# Side-chain replacements in a minibinder against a Bacillota NUDIX hydrolase

An arginine stands out on this NUDIX hydrolase from Bacillota, set in a strand between a cluster of glutamates and a largely nonpolar stretch of sheet. An 88-residue helical minibinder is modelled across this site and varied by one or two replacements at a time. All structures and binding outcomes are computational estimates, and none has been measured.

Target sequence: MEKKIIYKNDYFEVHVQHNILSLKNKKGGAAILPLTKEGEVFFIEIYREPIHMKVLEIPRGFQEKGENPLETAKRELKEEIDAVCEQIVPLGSMYTDSGISDSQIHLFLGKNTILASNRLQISEGITRIVKIPFDLAYKMALEGTIKDSFTLVALMRSANIIREWNR

Starting binder: GKKLTPKERQIVRLTGAIANELAFDPNPKALMSVADPDDPLLIELLELRRAAKGGDVEKSIAYAKLLAKLAVREAVKIAKKVAKKFNQ

Predicted starting complex, target first:
Amino acid sequence: MEKKIIYKNDYFEVHVQHNILSLKNKKGGAAILPLTKEGEVFFIEIYREPIHMKVLEIPRGFQEKGENPLETAKRELKEEIDAVCEQIVPLGSMYTDSGISDSQIHLFLGKNTILASNRLQISEGITRIVKIPFDLAYKMALEGTIKDSFTLVALMRSANIIREWNR
Amino acid sequence: GKKLTPKERQIVRLTGAIANELAFDPNPKALMSVADPDDPLLIELLELRRAAKGGDVEKSIAYAKLLAKLAVREAVKIAKKVAKKFNQ
């Protein structure tokens, strides 16, 4: 029954309980689906070496010291896309790999996302910024073109909310 | 042998989970917290990140490759420390 912490750093710990290893994230993370007033979603396109392909993702990252998940979502949106949202709606959380980790990512939908006024380029840094109408992105998710789990869950949980907004 | 024990399977799976944590954020803060700050490969990673800010596709791919390599390398180092204590 005794739980032991056998490794730790600033971001995670490794625990043993009942001879079972688990990865314990000290903080959660957040991801945000940023929707423009025109009904388009900002994605980042990033190369992921383990699968040898570029994938479409939404902004995401781990909480920093003193942040709640909403603050993390706003910061990651600003850092990765240089954008802000007028209103942010929580979409709940998900586990990253519940077989070994308690890491949770809190998902958000950003309403009326706009780029910061002093930025004119969409392509920045290690990612490319891509804008896709929500209905097309949702179809891409259903067809398997979008492969990122956080992006898929955010699209799924946003659909009825966005449809209510567009009535 | 060719078949992993239950404890060894857990270490292998943990190694993958740690590597995923270290590469989760494209801005490699978690990786930087565990890697040697003087490591030439970490220094190269950070330079590639800066250089790719201009939208350079070649440097962005090189960054992604090096990030994955370093995340696995550091995950293996951590997993070895864990394995020593887990097997005691």
């Amino acid at each position: 029954m005794e739980k032991k912490i056998i490794y730790k750093n600033d971001y995670f710990e490794v625990h043993v309980q009942h001879n079972i290893l688990s990865l314990k994230n000290k903080k959660g993370g957040a991801a945000i689906l940023p929707l423009t007033k025109e009904g388009e979603v900002f994605f980042i396109e990033i190369y992921r070496e383990p699968i040898h392909m570029k994938v479409l993702e939404i902004p995401r990252g781990f909480q920093e010291k003193g942040e709640n998940p909403l603050e993390t979502a706003k910061r990651e949106l600003k850092e990765e896309i240089d954008a802000v949202c007028e209103q942010i709606v929580p979409l709940g959380s998900m586990y990253t790999d519940s077989g070994i980790s308690d890491s949770q990512i809190h998902l958000f939908l950003g309403k009326n996302t706009i780029l910061a006024s002093n930025r004119l380029q969409i392509s920045e840094g290690i990612t490319r910024i891509v804008k896709i109408p929500f209905d097309l992105a949702y179809k891409m998710a259903l067809e398997g073109t979008i492969k990122d789990s956080f992006t898929l869950v955010a699209l799924m949980r946003s659909a009825n909310i966005i449809r209510e907004w567009n009535r | 042998g060719k078949k992993l024990t239950p404890k060894e399977r857990q270490i292998v799976r943990l190694t993958g989970a740690i590597a995923n944590e270290l590469a989760f954020d494209p801005n490699p803060k978690a990786l930087m917290s565990v890697a040697d700050p003087d490591d030439p490969l970490l220094i190269e990673l950070l330079e590639l990140r800066r250089a790719a800010k201009g939208g350079d596709v070649e440097k962005s791919i090189a960054y992604a490759k090096l990030l994955a390599k370093l995340a696995v390398r550091e995950a293996v180092k951590i997993a070895k420390k864990v394995a020593k204590k887990f097997n005691q």

In the starting model, the binder's first helix lies along the target's strands, and its Phe24 rests against that arginine, Arg60. Each variant is compared with the parent sequence, meaning the best design up to that point.

## 1. Glutamate 21 to histidine

Binder Glu21, in the first helix, lies against target Phe12 and Leu23 and hydrogen-bonds to Asn25. The histidine variant brings neither gain nor loss in predicted binding and is set aside. The ring keeps Phe12 and reaches Phe62 but gives up Leu23 and the hydrogen bond, perhaps an even trade.

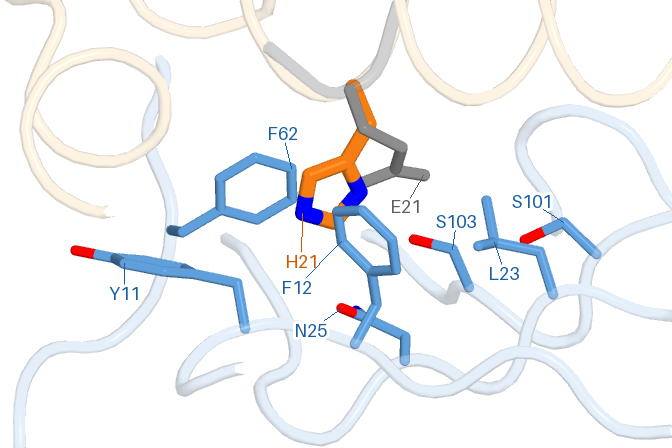
Binder glutamate 21 (gray) to histidine (orange), with target residues in blue, including Phe12, Leu23, Asn25 and Phe62. Dashes in these pictures mark polar contacts in a single prediction; only those that persist from model to model count as bonds in the text.

## 2. Lysine 7 to asparagine and isoleucine 78 to threonine

Binder Lys7 only grazes target Asn19, while Ile78, in the fourth helix, rests on target Tyr7. The binder bearing both replacements is predicted to stick about as well as the parent sequence, which stays. Asn7 hydrogen-bonds to Asn19, and Thr78 touches the target's Tyr7 and Phe12, while binder Glu21 loses Phe12. Both positions appear to tolerate small polar residues.

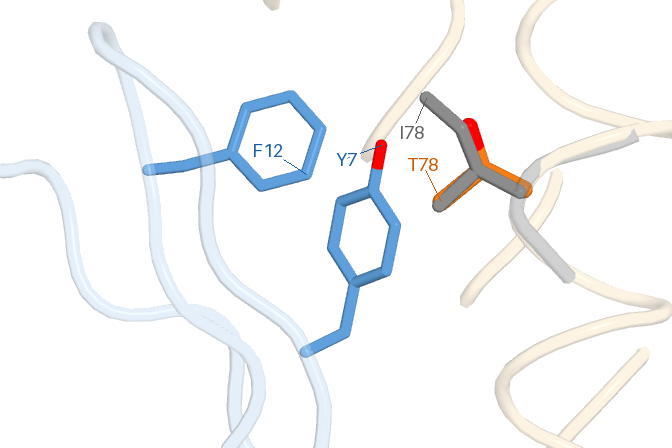
Binder isoleucine 78 to threonine, beside target Tyr7 and Phe12.

## 3. Isoleucine 11 to tryptophan and lysine 65 to arginine

Binder Ile11, in the first helix, contacts target Leu21, and Lys65, in the fourth, lies against target Glu49. Together the replacements reduce predicted affinity and are discarded. Arg65 forms a salt bridge with Glu49 and Trp11 still meets Leu21, but binder Gln10 loses its hydrogen bond to the Asn19 backbone, and binder Val82 leaves Leu21. The bulky indole may crowd this corner, although the pair cannot establish that.

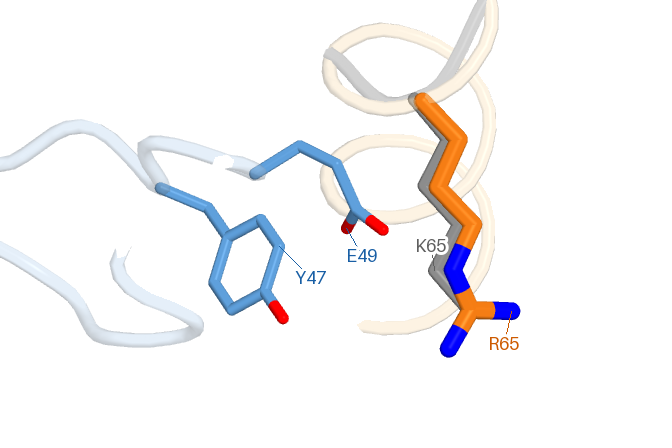
Binder lysine 65 to arginine, near target Tyr47 and Glu49.

## 4. Valine 82 to glutamate

Binder Val82, in the fourth helix, nestles among target Ile6, Tyr7, Val14 and Leu21. Following its replacement by glutamate, the binder is expected to hold the target less tightly, so valine stays. Glu82 retains only Ile6 and Tyr7, and contacts shift around binder Phe24 and Asp25. A carboxylate is costly to strip of water and probably suits this hydrophobic patch poorly.

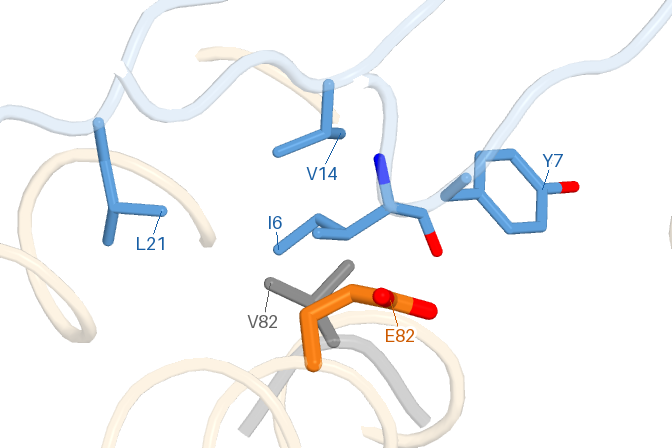
Binder valine 82 to glutamate, among target Ile6, Tyr7, Val14 and Leu21.

## 5. Leucine 14 to aspartate and lysine 29 to tryptophan

Binder Leu14, in the first helix, sits against target Val14, Leu23 and Ile100. Lys29, in the second, forms salt bridges with target Glu64 and Glu79. This variant is dropped, as it is predicted to bind far worse. No reliable complex emerges, so new contacts cannot be assigned. Burying a charge at position 14 and removing the salt bridges at 29 are both plausible causes.

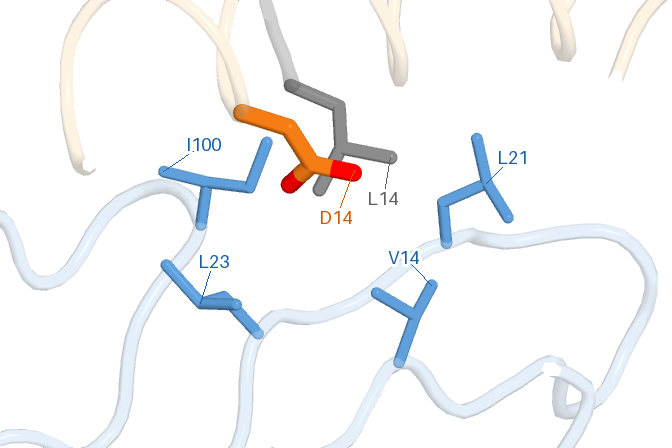
Binder leucine 14 to aspartate, overlaid on the earlier pose with target Val14, Leu21, Leu23 and Ile100.

## 6. Proline 26 to arginine

Binder Pro26, in the loop after the first helix, touches target Ile46. The binder bearing arginine here is predicted to stick better and becomes the parent sequence. Arg26 keeps Ile46, extends to Glu124 and Ile126, and forms a salt bridge with Glu80. Neighbouring binder Asp25 gains a hydrogen bond to the Phe62 backbone and no longer sits close to Glu80.

The long cationic side chain probably suits this acidic recess. Its benefit appears to outweigh the proximity of target Arg48 and Arg60, along with the loss of the binder's Phe24 backbone bond to Arg60 and its Lys29 bridge to Glu79.

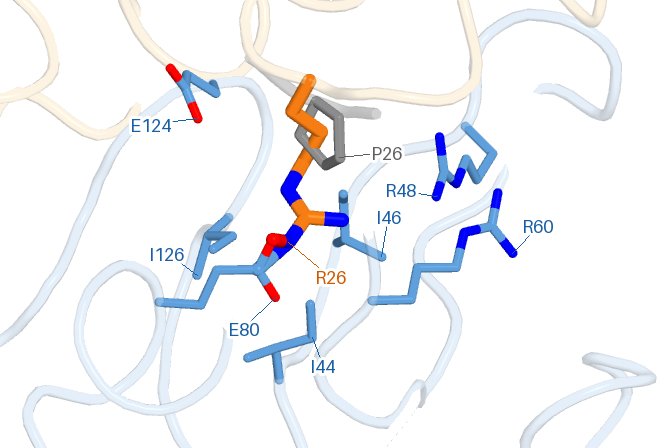
Binder proline 26 to arginine, with target Ile46, Arg48, Arg60, Glu80, Glu124 and Ile126.

## 7. Phenylalanine 86 to tryptophan

Binder Phe86, near the end of the fourth helix, covers target Val16, Asn19 and Leu21. The replacement is neutral for predicted affinity and is not retained. Trp86 keeps these partners and hydrogen-bonds to Asn19, while target Leu21 exchanges binder Val82 for Leu14. Either aromatic ring seems adequate here.

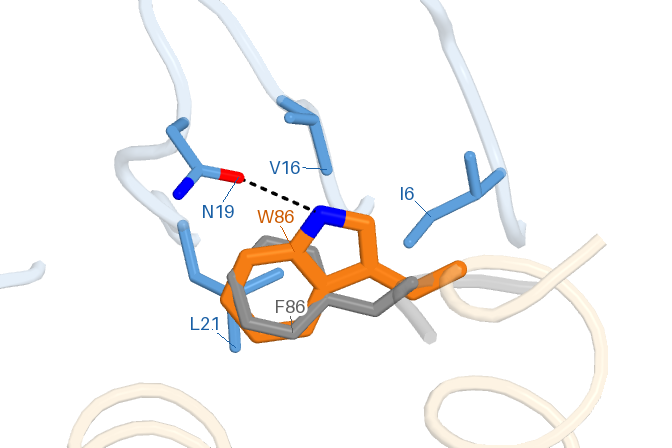
Binder phenylalanine 86 to tryptophan, over target Val16, Asn19 and Leu21.

## 8. Lysine 53 to serine

Binder Lys53, in the third helix, merely brushes target Ile122. With serine, the binder is expected to bind about as tightly, and lysine is kept. Ser53 makes only glancing contact with Ser123 and Gly125, and binder Ser60 loses a hydrogen bond to the Gly125 backbone. Position 53 is probably too peripheral to matter much.

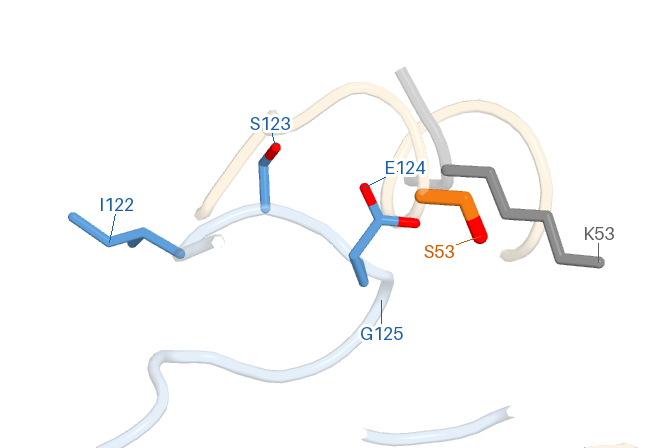
Binder lysine 53 to serine, beside the target loop from Ile122 to Gly125.

## 9. Glutamate 21 to leucine and alanine 52 to glycine

Binder Glu21 now touches target Phe12 and Leu23 and hydrogen-bonds to Asn25 and Ser103. Ala52, in the third helix, skims the target loop from Ile122 to Glu124. This variant is predicted to bind better, and both replacements enter the parent sequence.

The new leucine lies against Phe12, Asn25 and Phe62, while Gly52 remains marginal. Binder Phe24 recovers its backbone bond to Arg60, and binder Ser60 and Ile78 gain contact with Ser123 and Phe12, respectively. Leucine may suit the aromatic surroundings better than charged glutamate or polar histidine, but neither replacement is tested alone, so the credit belongs to the pair.

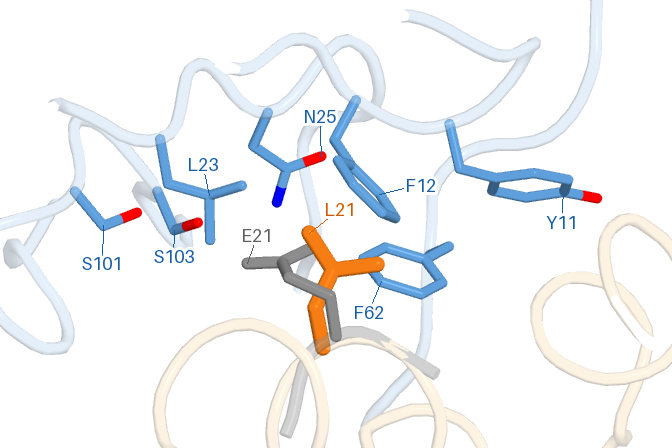
Binder glutamate 21 to leucine, with target Phe12, Leu23, Asn25, Phe62 and Ser103.

## 10. Leucine 14 to isoleucine

In this parent sequence, binder Leu14 contacts target Val14 and Leu23. The binder bearing isoleucine is modelled to stick about equally well, and leucine remains. Ile14 additionally reaches the target's Leu21, Ser22 and Ile100, but binder Ile11 loses target Leu21. Nonpolar contact seems to be redistributed with little net effect.

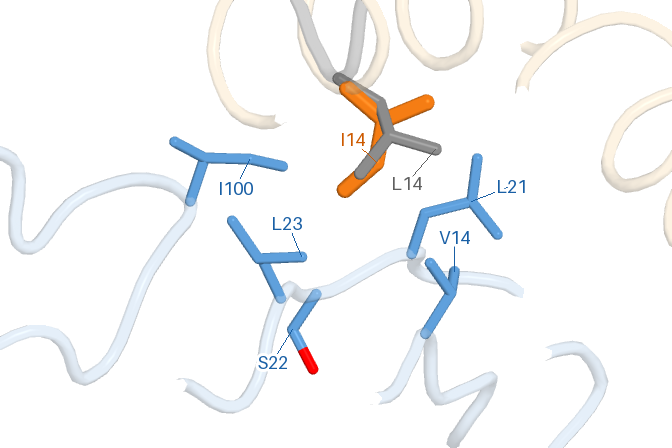
Binder leucine 14 to isoleucine, against target Val14, Leu21, Ser22, Leu23 and Ile100.

## 11. Alanine 62 to glutamate and phenylalanine 86 to tryptophan

Binder Ala62, in the fourth helix, has no persistent target contact, whereas Phe86 covers target Val16, Asn19 and Leu21. The combination leaves computed affinity essentially unchanged and is not adopted. Glu62 likewise finds no lasting partner. Trp86 adds target Ile6 as binder Lys85 loses its hydrogen bond to that residue's backbone, changes that may offset each other.

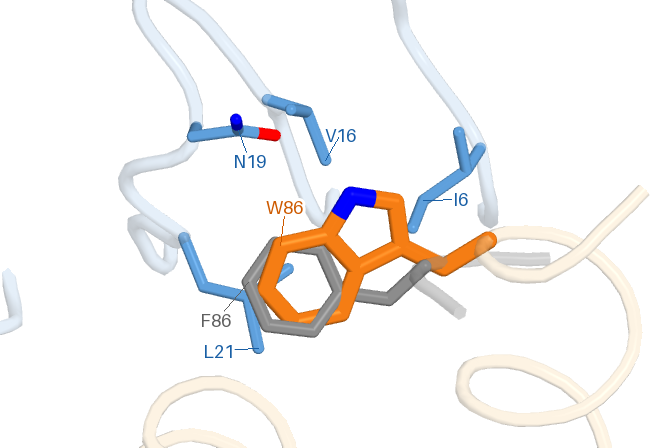
Binder phenylalanine 86 to tryptophan, with target Ile6, Val16, Asn19 and Leu21.

## 12. Leucine 14 to arginine and isoleucine 78 to threonine

Binder Leu14 rests on target Val14 and Leu23, and Ile78 on target Tyr7 and Phe12. Following these replacements, the binder is predicted to bind far less tightly, and both are rejected. The model yields no trustworthy placement. Since threonine 78 is tolerated in variant 2, on an earlier parent sequence, arginine is the likelier cause. Read with variants 5 and 10, this suggests that the nonpolar surface facing position 14 accepts neither sign of charge.

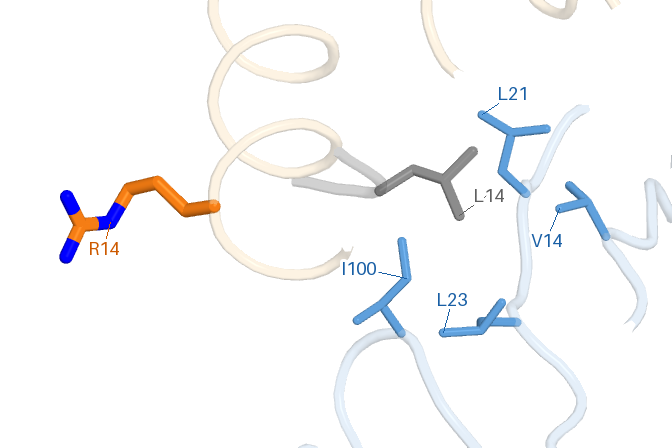
Binder leucine 14 to arginine, overlaid on the earlier pose with target Val14, Leu21, Leu23 and Ile100.

## 13. Isoleucine 11 to tyrosine and lysine 65 to glutamine

Binder Ile11 touches target Leu21, and Lys65 lies along target Tyr47 and Glu49. The variant is predicted to bind far worse and is dropped. Tyr11 and Gln65 keep those partners, and the glutamine hydrogen-bonds to Glu49, but binder Leu14 loses Leu23 and binder Ser60 loses Ser123. These modest shifts do not explain so large a decline. An aromatic ring at 11 is again suspect, though the lost charge at 65 may contribute.

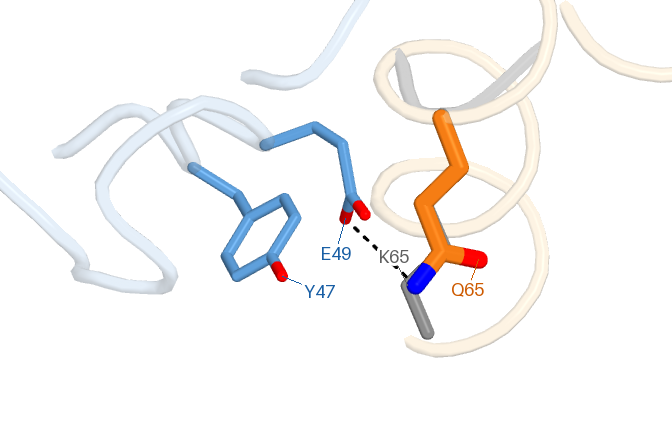
Binder lysine 65 to glutamine, beside target Tyr47 and Glu49.

## 14. Lysine 65 to arginine and phenylalanine 86 to tryptophan

Binder Lys65 contacts target Tyr47 and Glu49, and Phe86 contacts target Val16, Asn19 and Leu21. The binder bearing both replacements is expected to stick as well as the parent sequence, which is retained. Arg65 trades Tyr47 for a salt bridge with Glu49, and Trp86 again reaches Ile6. Tolerance of arginine here points toward tryptophan 11 as the liability in variant 3.

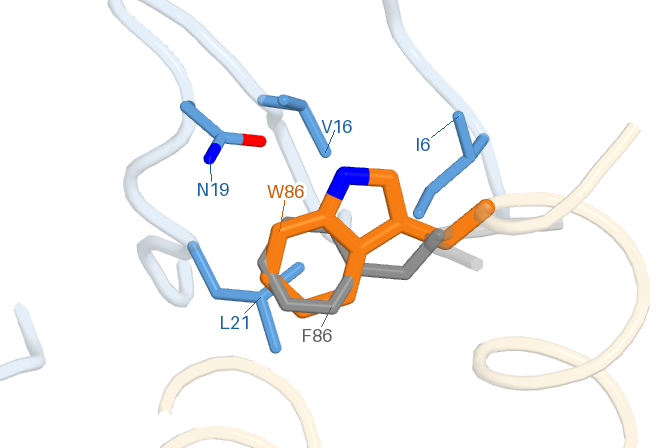
Binder phenylalanine 86 to tryptophan, near target Ile6, Val16, Asn19 and Leu21.

## 15. Phenylalanine 86 to tryptophan

Binder Phe86, still over target Val16, Asn19 and Leu21, is now replaced alone in the current parent sequence. The change is affinity-neutral in the prediction and is not carried forward. Trp86 once more gains Ile6 while binder Lys85 loses its hydrogen bond there. This suggests that the accompanying replacements in variants 11 and 14 are themselves close to neutral.

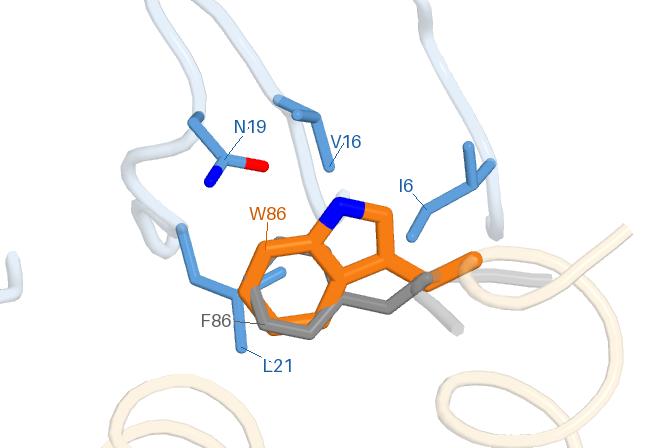
Binder phenylalanine 86 to tryptophan, facing target Ile6, Val16, Asn19 and Leu21.

## 16. Glycine 52 to phenylalanine and serine 60 to lysine

Binder Gly52 scarcely reaches target Ile122 and Ser123. Ser60, in the fourth helix, touches target Ser123 and Gly125 and hydrogen-bonds to the backbone of Gly125 and Ile126. After both replacements, predicted binding is about as tight, and neither is kept. Phe52 spreads over Ser123 to Gly125, while Lys60 meets Gly125 and Thr127 and keeps only the Ile126 bond. Binder Arg49 loses Glu124, and binder Val57 and Ile61 lose Thr127. This target loop seems to accommodate alternative arrangements.

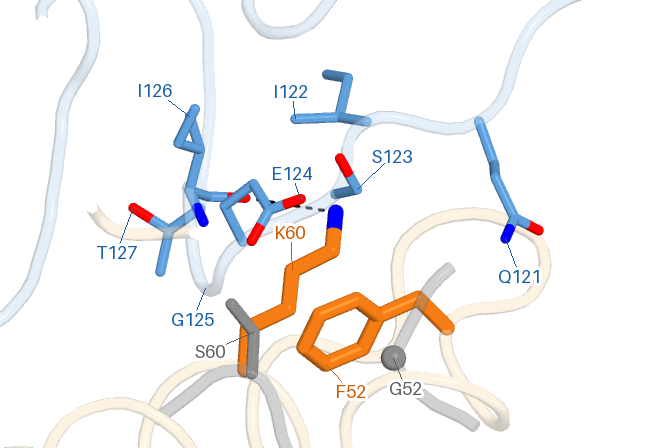
Binder glycine 52 to phenylalanine and serine 60 to lysine, along target Gln121 to Thr127.

## 17. Lysine 81 to glutamate

Binder Lys81, in the fourth helix, lies at the fringe of target Tyr7. The glutamate variant shows no predicted gain or loss, so the parent sequence stands. Glu81 settles against Tyr7. Unlike neighbouring position 82, this position is probably exposed enough to carry a carboxylate.

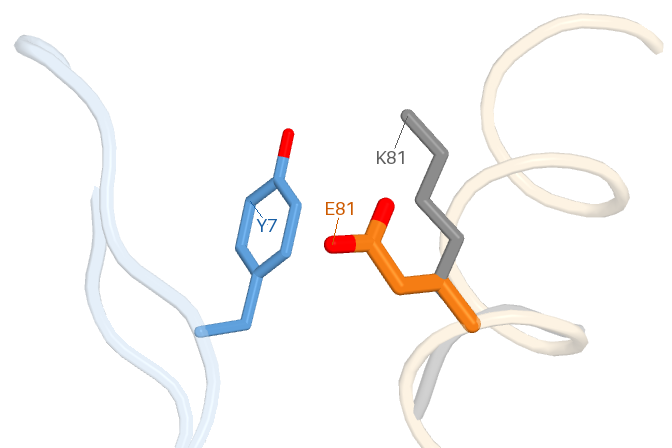
Binder lysine 81 to glutamate, next to target Tyr7.

## The resulting design and the target's preferences

The best design is variant 9, which carries proline 26 to arginine, glutamate 21 to leucine and alanine 52 to glycine. Its interface is modelled with confidence, and it is predicted to bind far better than the starting binder.

Final binder: GKKLTPKERQIVRLTGAIANLLAFDRNPKALMSVADPDDPLLIELLELRRAGKGGDVEKSIAYAKLLAKLAVREAVKIAKKVAKKFNQ

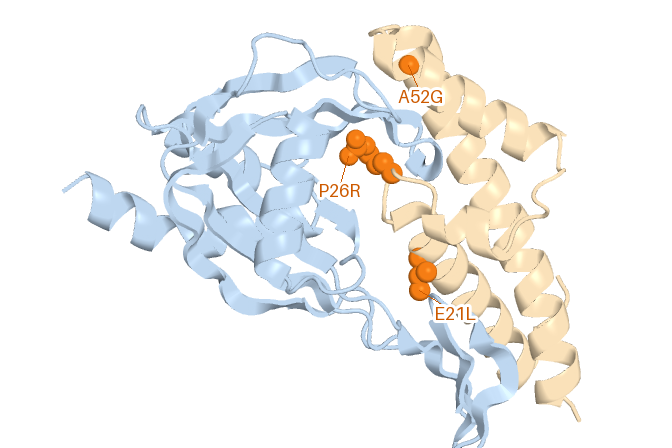
The final complex, with the target in pale blue, the binder in pale orange and the side chains that differ from the start as orange spheres.

The predictions favor nonpolar side chains over the target's sheet: leucine or isoleucine at binder position 14, isoleucine at 11, valine at 82 and either phenylalanine or tryptophan at 86. Leucine at 21, facing target Phe12 and Phe62, is favored in combination with glycine at 52. At the acidic recess they favor arginine at 26, paired with target Glu80, the only replacement shown to help by itself. Binder Phe24 against target Arg60 and binder Gln10 along the strand backbone also appear to anchor the interface, though neither is varied.

Lysine or arginine serves at binder position 65, opposite target Glu49, and positions 53, 62 and 81 appear permissive. The predictions argue against glutamate at 82 and, on the evidence of paired replacements, against charge at 14 and large aromatic rings at 11.